# Fitting a minibinder to a bacterial microcompartment protein

How does a binder hold on to a surface where small alanine, serine and threonine side chains lie among charged ones? Small residues offer little to wrap around, and charged groups give up their water reluctantly. This is the problem posed by a mostly helical site on our target, a bacterial microcompartment domain-containing protein from Acetobacterium.

Target sequence: MLKSELINGVSQGTLGIISRKIGDKKLAEQILQNNFTAVGLCQGDVVSILIASDIAEKTSSVVVSEVNGICPQHIICLAIFGDVTSVEASLAAIESRLNTK

Starting minibinder, 66 residues: PISEEELSKHTIAVMLGAYAKIEELRKNGKELSKEEWLAVQSEYAREAVKKHPELAEEFAKRFGLN

This is the structural model for those sequences.
């Protein structure tokens, strides 16, 4: 089961927190420099998150990245960056595919 | 005048419809280039504008319609 949430009008402070949790530092810098207005957050097991990442990029024009969690064992967090509508579409597609049960 | 909420609902429906079509094509062995993927989205956006002409300005911007 995959948990998801959306941050509309994401603050610069929140983007800063997320960027510090992204291992790819070039991507972290891109996220701080772009004019993204929303962030989708997905949490689940590795397989679900990899599928979610692929779905997100195939549904709308978004940027995706793993977000390193506080408890990294079997829990993976995915961040989806874009405008609100694009992020909403990606999350809707993910939920439709992965939460059919 | 179309509300932001209604515009978002229509935009999401276009993206989800196009995604479903793209996945159907991929399951049938069709590989899609980025250009073909965008063309599928544009097709769905044009159909939405035919049904809801108030979408035309914003959809032209988002989906690259002429």
């Amino acid at each position: 089961m995959l948990k998801s949430e959306l941050i509309n009008g994401v603050s610069q402070g929140t983007l800063g927190i997320i960027s510090r949790k992204i291992g790819d530092k070039k991507l972290a810098e891109q996220i701080l420099q772009n004019n993204f207005t929303a962030v989708g957050l997905c949490q689940g097991d590795v397989v679900s998150i990899l599928i979610a990442s692929d779905i997100a990029e195939k549904t709308s024009s978004v940027v995706v990245s793993e977000v390193n969690g506080i408890c990294p064992q079997h829990i993976i967090c995915l961040a989806i960056f874009g405008d609100v509508t694009s992020v909403e579409a990606s999350l809707a597609a993910i939920e439709s595919r992965l939460n059919t049960k | 005048p179309i509300s932001e909420e209604e515009l978002s609902k229509h935009t999401i429906a276009v993206m989800l419809g196009a995604y479903a079509k793209i996945e159907e094509l991929r399951k049938n062995g069709k590989e899609l280039s980025k250009e073909e993927w965008l063309a599928v989205q544009s097709e769905y956006a044009r159909e939405a504008v035919k049904k809801h002409p108030e979408l035309a300005e914003e959809f032209a911007k988002r989906f690259g319609l002429n």

All structures and binding effects here are computed estimates that experiments would have to confirm.

At the start, the binder's first helix lays T11, I12, M15, L16 and Y19 against the target, while its second and third helices add further contacts. Each design is made from the best so far, the incumbent, and compared with it.

## 1. W to E at position 37

Is changing W to E at position 37 likely to make the binder stickier? No, it is predicted to be less sticky.

On the second helix, W37 rests against target K58, T59 and S60 and hydrogen-bonds to the backbone of K58. The variant has no reliable bound pose. Glutamate might seem a good partner for lysine, but its charge apparently cannot replace what the ring provides.

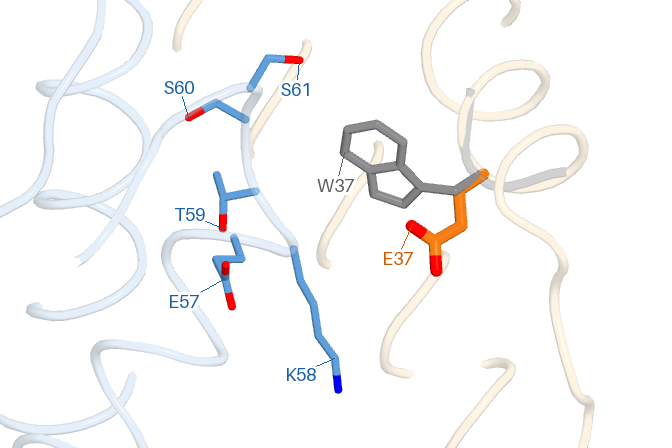
W (gray) to E (orange) at position 37, overlaid on the earlier pose, with target K58, T59 and S60 in blue. Dashes in these pictures mark polar contacts in a single prediction; a bond that most other predictions lack is treated as absent in the text.

## 2. E to D at position 23

What is your best estimate: does E to D at position 23 strengthen, weaken or preserve binding? It weakens it, by this computed estimate.

E23, on the first helix, has no steady target contact in the incumbent, yet shortening it by a carbon leaves the binder's placement uncertain. The contacts do not explain this result.

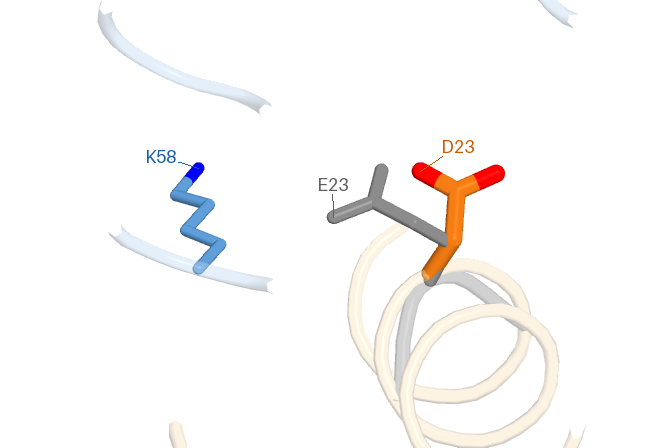
E to D at position 23, overlaid on the earlier pose, with target K58.

## 3. R to T at position 62

Would R to T at position 62 hurt the binder's grip? Yes, it is expected to weaken binding.

From the third helix, R62 forms a salt bridge with target D83 and a hydrogen bond with S86. Threonine is uncharged and probably too short to reach these partners, and the variant cannot be placed with confidence.

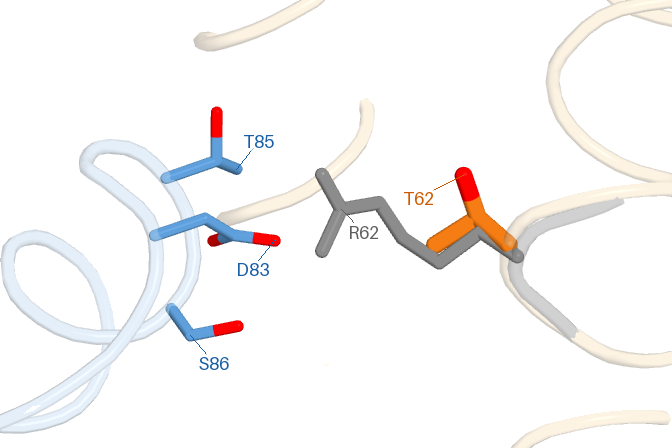
R to T at position 62, overlaid on the earlier pose, with target D83, T85 and S86.

## 4. L to I at position 16

Is L to I at position 16 likely to help the binder stick? No, the prediction is a less sticky binder.

L16, midway along the first helix, covers target A92 and A93. Isoleucine is also hydrophobic but branches closer to the backbone, which may spoil the fit against these small alanines. No clear pose emerges.

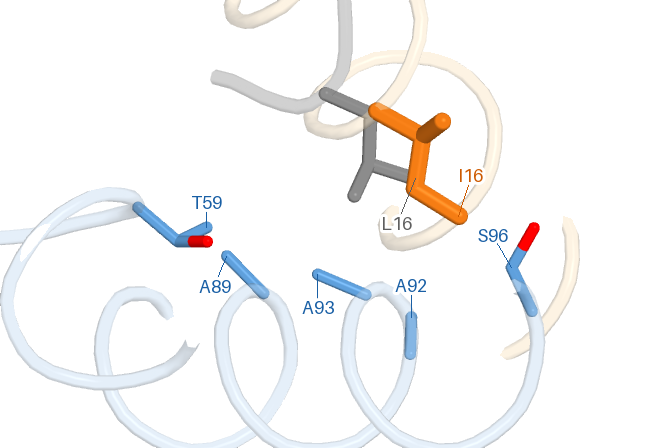
L to I at position 16, with target A89, A92 and A93.

## 5. I to L at position 12

Would you estimate that I to L at position 12 strengthens, weakens or preserves binding? The prediction is that it weakens it.

I12 lies against target E88 and A89, whereas the leucine variant's placement is doubtful. This reverses the previous swap, one helical turn away, and suggests that each position has its own preferred shape.

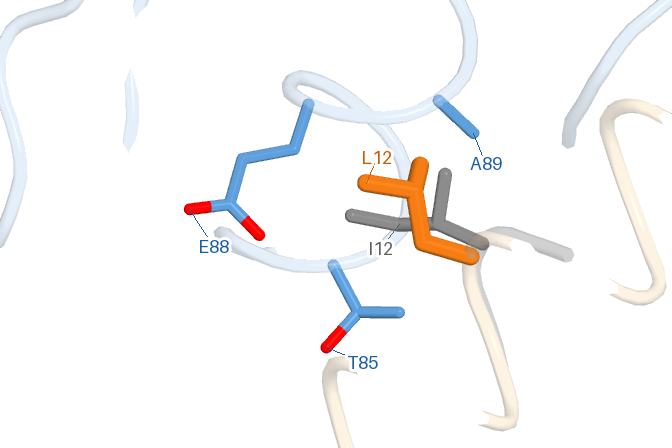
I to L at position 12, with target T85, E88 and A89.

## 6. W to R at position 37

Would W to R at position 37 hurt the binder's hold? No, it is predicted to improve it, and this design becomes the incumbent.

R37 still leans on target K58 but gives up tryptophan's backbone hydrogen bond and its contacts with T59 and S60. Meanwhile, binder R26 trades one like-charged target neighbor, K58, for another, R97. These contacts do not readily explain the gain. Perhaps arginine's long stem packs where the shorter glutamate cannot, while its tip stays in water.

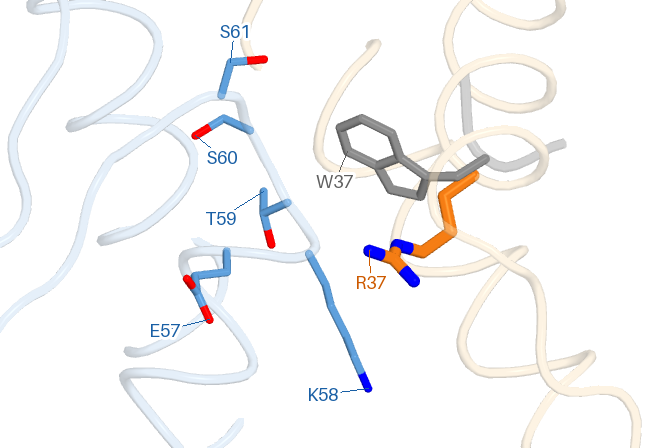
W to R at position 37, with target E57, K58, T59 and S60.

## 7. L to D at position 16

Is L to D at position 16 likely to give a stickier binder? No, it is expected to be far less sticky.

Leucine's contact with target A92 and A93 gives way to an unresolved pose. Alanine methyl groups cannot compensate a carboxylate for lost water, so burying aspartate here is probably costly.

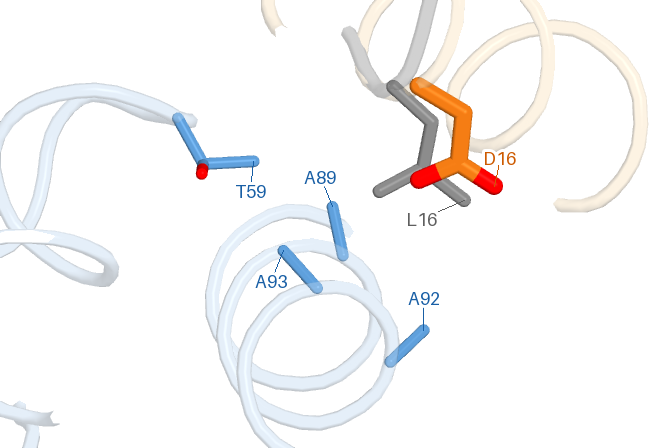
L to D at position 16, overlaid on the earlier pose, with target A92 and A93.

## 8. R to K at position 62

Does R to K at position 62 strengthen, weaken or preserve binding, at your best guess? It weakens it greatly, by this prediction.

K62 keeps both the salt bridge to target D83 and the hydrogen bond to S86, so the contacts leave the drop unexplained. Arginine's flat, branched tip may bridge these partners with better geometry than lysine's amine.

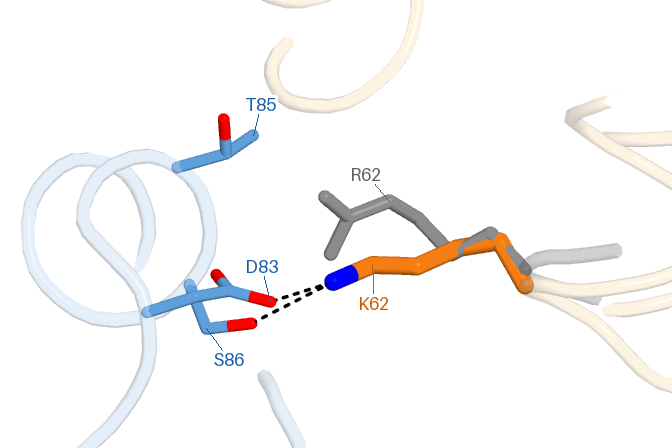
R to K at position 62, with target D83, T85 and S86.

## 9. I to N at position 12

Would I to N at position 12 loosen the binder's grip? Yes, modelled binding is much weaker.

In the incumbent, I12 touches target T85, E88 and A89. Asparagine brings a polar amide and a poorer tendency to form helices, either of which could account for the variant's uncertain placement.

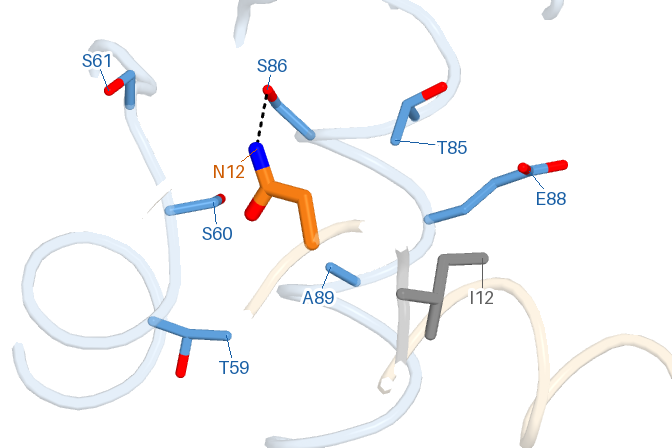
I to N at position 12, with target T85, E88 and A89.

## 10. Y to F at position 19

Is Y to F at position 19 likely to make the binder cling more tightly? No, it is predicted to cling far less well.

Y19 nestles against target I55, K58 and T59. Phenylalanine lacks only the hydroxyl, yet yields no dependable pose. That group seems to matter, although the contacts show no hydrogen bond to explain why.

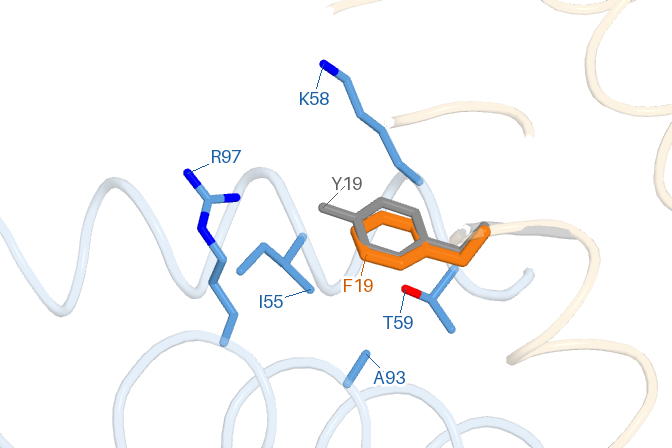
Y to F at position 19, overlaid on the earlier pose, with target I55, K58 and T59.

## 11. L to H at position 16, R to N at position 62

Do L to H at position 16 and R to N at position 62 together strengthen, weaken or preserve binding? They weaken it sharply, by the computed estimate.

The changes remove both the leucine over target A92 and A93 and the charge paired with D83, and the binding arrangement becomes unclear. Either could be responsible, since neither is tried alone.

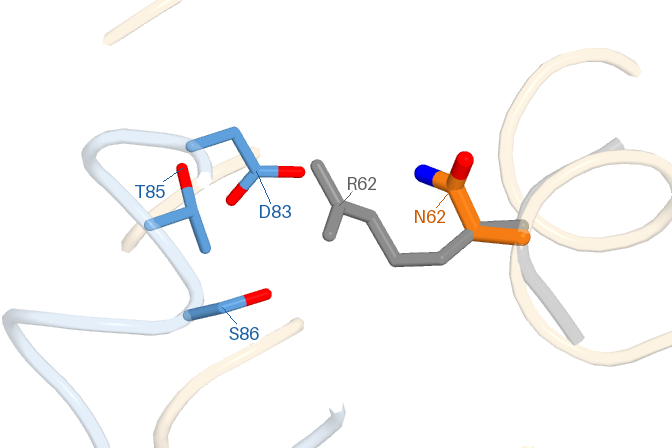
R to N at position 62, overlaid on the earlier pose, with target D83, T85 and S86.

## 12. Y to L at position 19

Would Y to L at position 19 hurt the binder's grip? Yes, a large loss is predicted.

Leucine probably cannot span target I55, K58 and T59 as tyrosine does, and no convincing pose results. Taken with phenylalanine, this suggests that hydrophobicity alone is insufficient here.

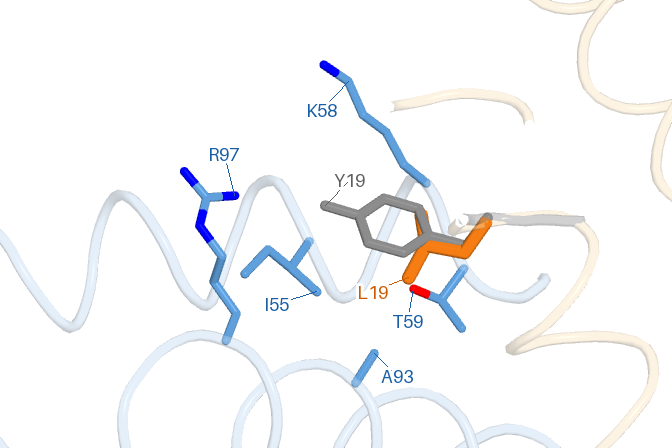
Y to L at position 19, overlaid on the earlier pose, with target I55, K58 and T59.

## 13. S to A at position 42

Is S to A at position 42 likely to make the binder stickier? Yes, it is predicted to be stickier, and A42 joins R37 in the incumbent.

Neither serine nor alanine makes steady contact with the target, so the interface offers no explanation. Alanine favors helices more than serine does and may steady the binder's second helix.

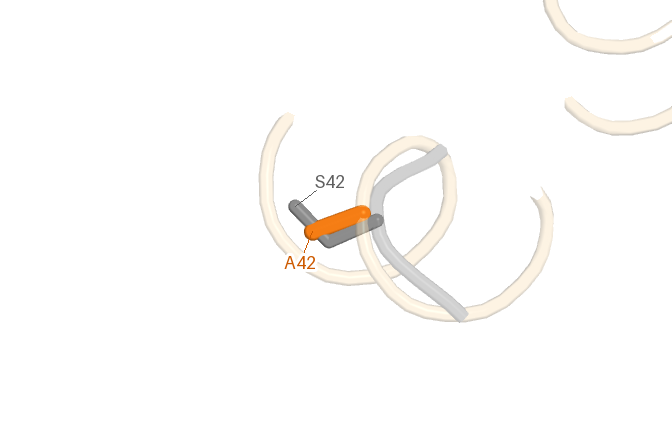
S to A at position 42, with no target residue close enough to draw.

## 14. L to K at position 16

Would you expect L to K at position 16 to strengthen, weaken or preserve binding? It weakens it severely, by this prediction.

Lysine replaces the snug contact on target A92 and A93, and the pose becomes uncertain. Both charge signs now fare poorly here, which points to a patch that prefers nonpolar cover.

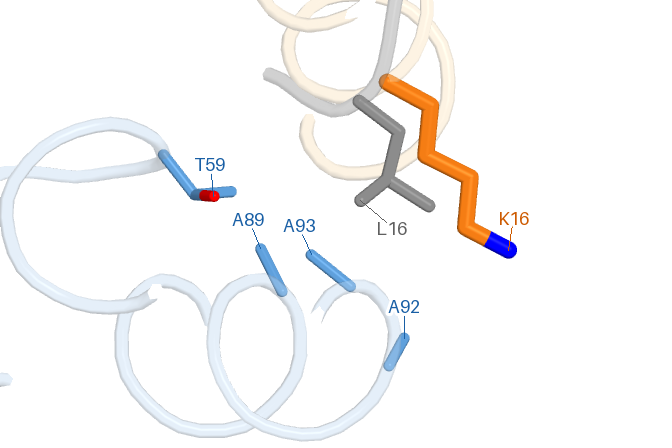
L to K at position 16, overlaid on the earlier pose, with target A92 and A93.

## 15. M to Y at position 15, G to A at position 17

Would M to Y at position 15, with G to A at position 17, hurt the binder's hold? No, the pair is expected to improve it, and both enter the incumbent.

M15 touches target S60, S86 and A89. Y15 keeps S60 and A89, reaches T59 and hydrogen-bonds to S86, so its ring and hydroxyl seem suited to this partly polar patch. Position 17 has no steady target contact before or after, though replacing glycine may stiffen the first helix. The gain cannot be assigned to either change alone.

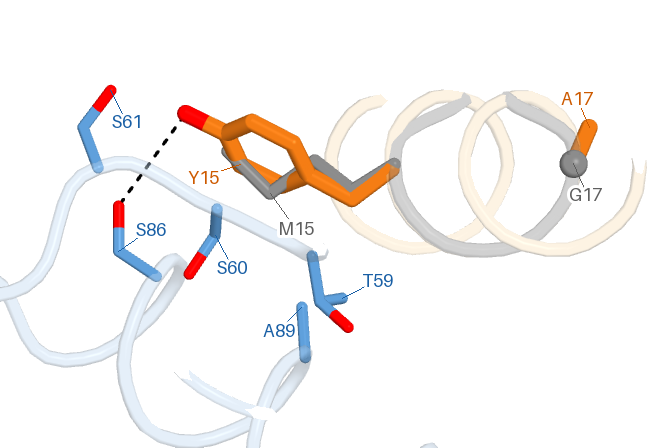
M to Y at position 15 and G to A at position 17, with target T59, S60, S86 and A89.

## 16. Y to N at position 15, E to D at position 23

Are Y to N at position 15 and E to D at position 23 likely to make the binder stickier? No, it is predicted to be far less sticky.

Asparagine lacks the ring that covers target T59, S60 and A89, and may not reach S86. Binder E23 now forms a salt bridge with target R97, which aspartate may be too short to keep. The variant has no trustworthy pose, and the two effects cannot be separated.

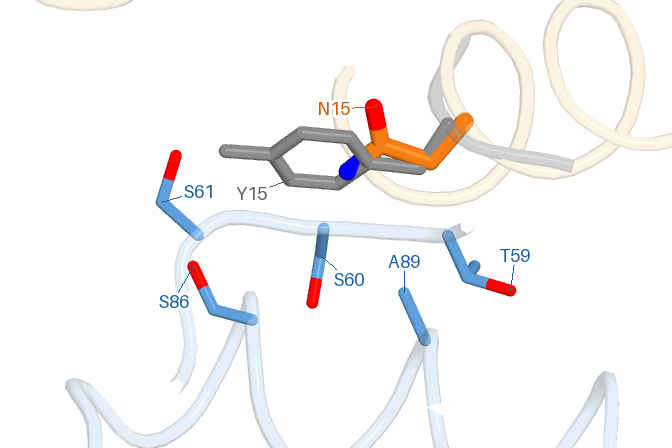
Y to N at position 15, overlaid on the earlier pose, with target T59, S60, S86 and A89.

## What does this target want?

Design 15 is the best overall, carrying Y15, A17, R37 and A42. Its interface is confidently modelled, and it is predicted to bind far better than the start.

Final sequence: PISEEELSKHTIAVYLAAYAKIEELRKNGKELSKEERLAVQAEYAREAVKKHPELAEEFAKRFGLN

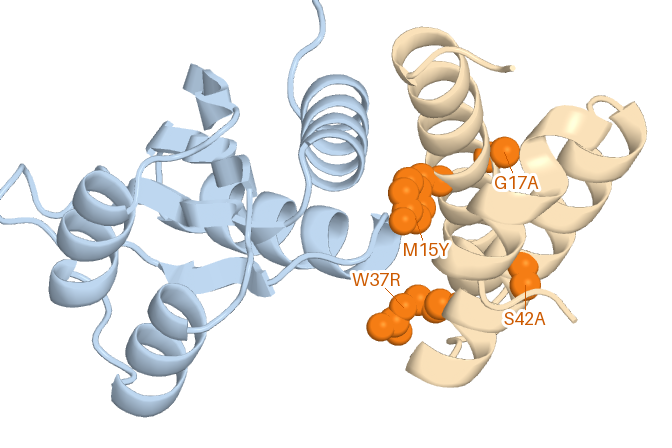
The final complex, with the target pale blue, the binder pale orange and side chains that differ from the start as orange spheres.

The predictions favor a first helix with closely fitted side chains: isoleucine at 12 against target T85, E88 and A89, leucine at 16 over A92 and A93, and tyrosine at 19 beside I55, K58, T59 and A93. They also favor tyrosine at 15, at least alongside alanine at 17.

Around this core, they prefer arginine at 62 for target D83 and S86, arginine at 37 against K58, and alanine at 42, away from the interface. In the final model, binder E23 and E31 form salt bridges with target R97 and K58 respectively, while binder S8 and Q41 hydrogen-bond to target T85 and the T59 backbone.

The predictions argue against charge at 16, asparagine at 12, glutamate at 37 and a shorter acid at 23. They also discourage assuming that similar residues are interchangeable, since conservative swaps at 12, 16, 19 and 62 all reduce computed binding.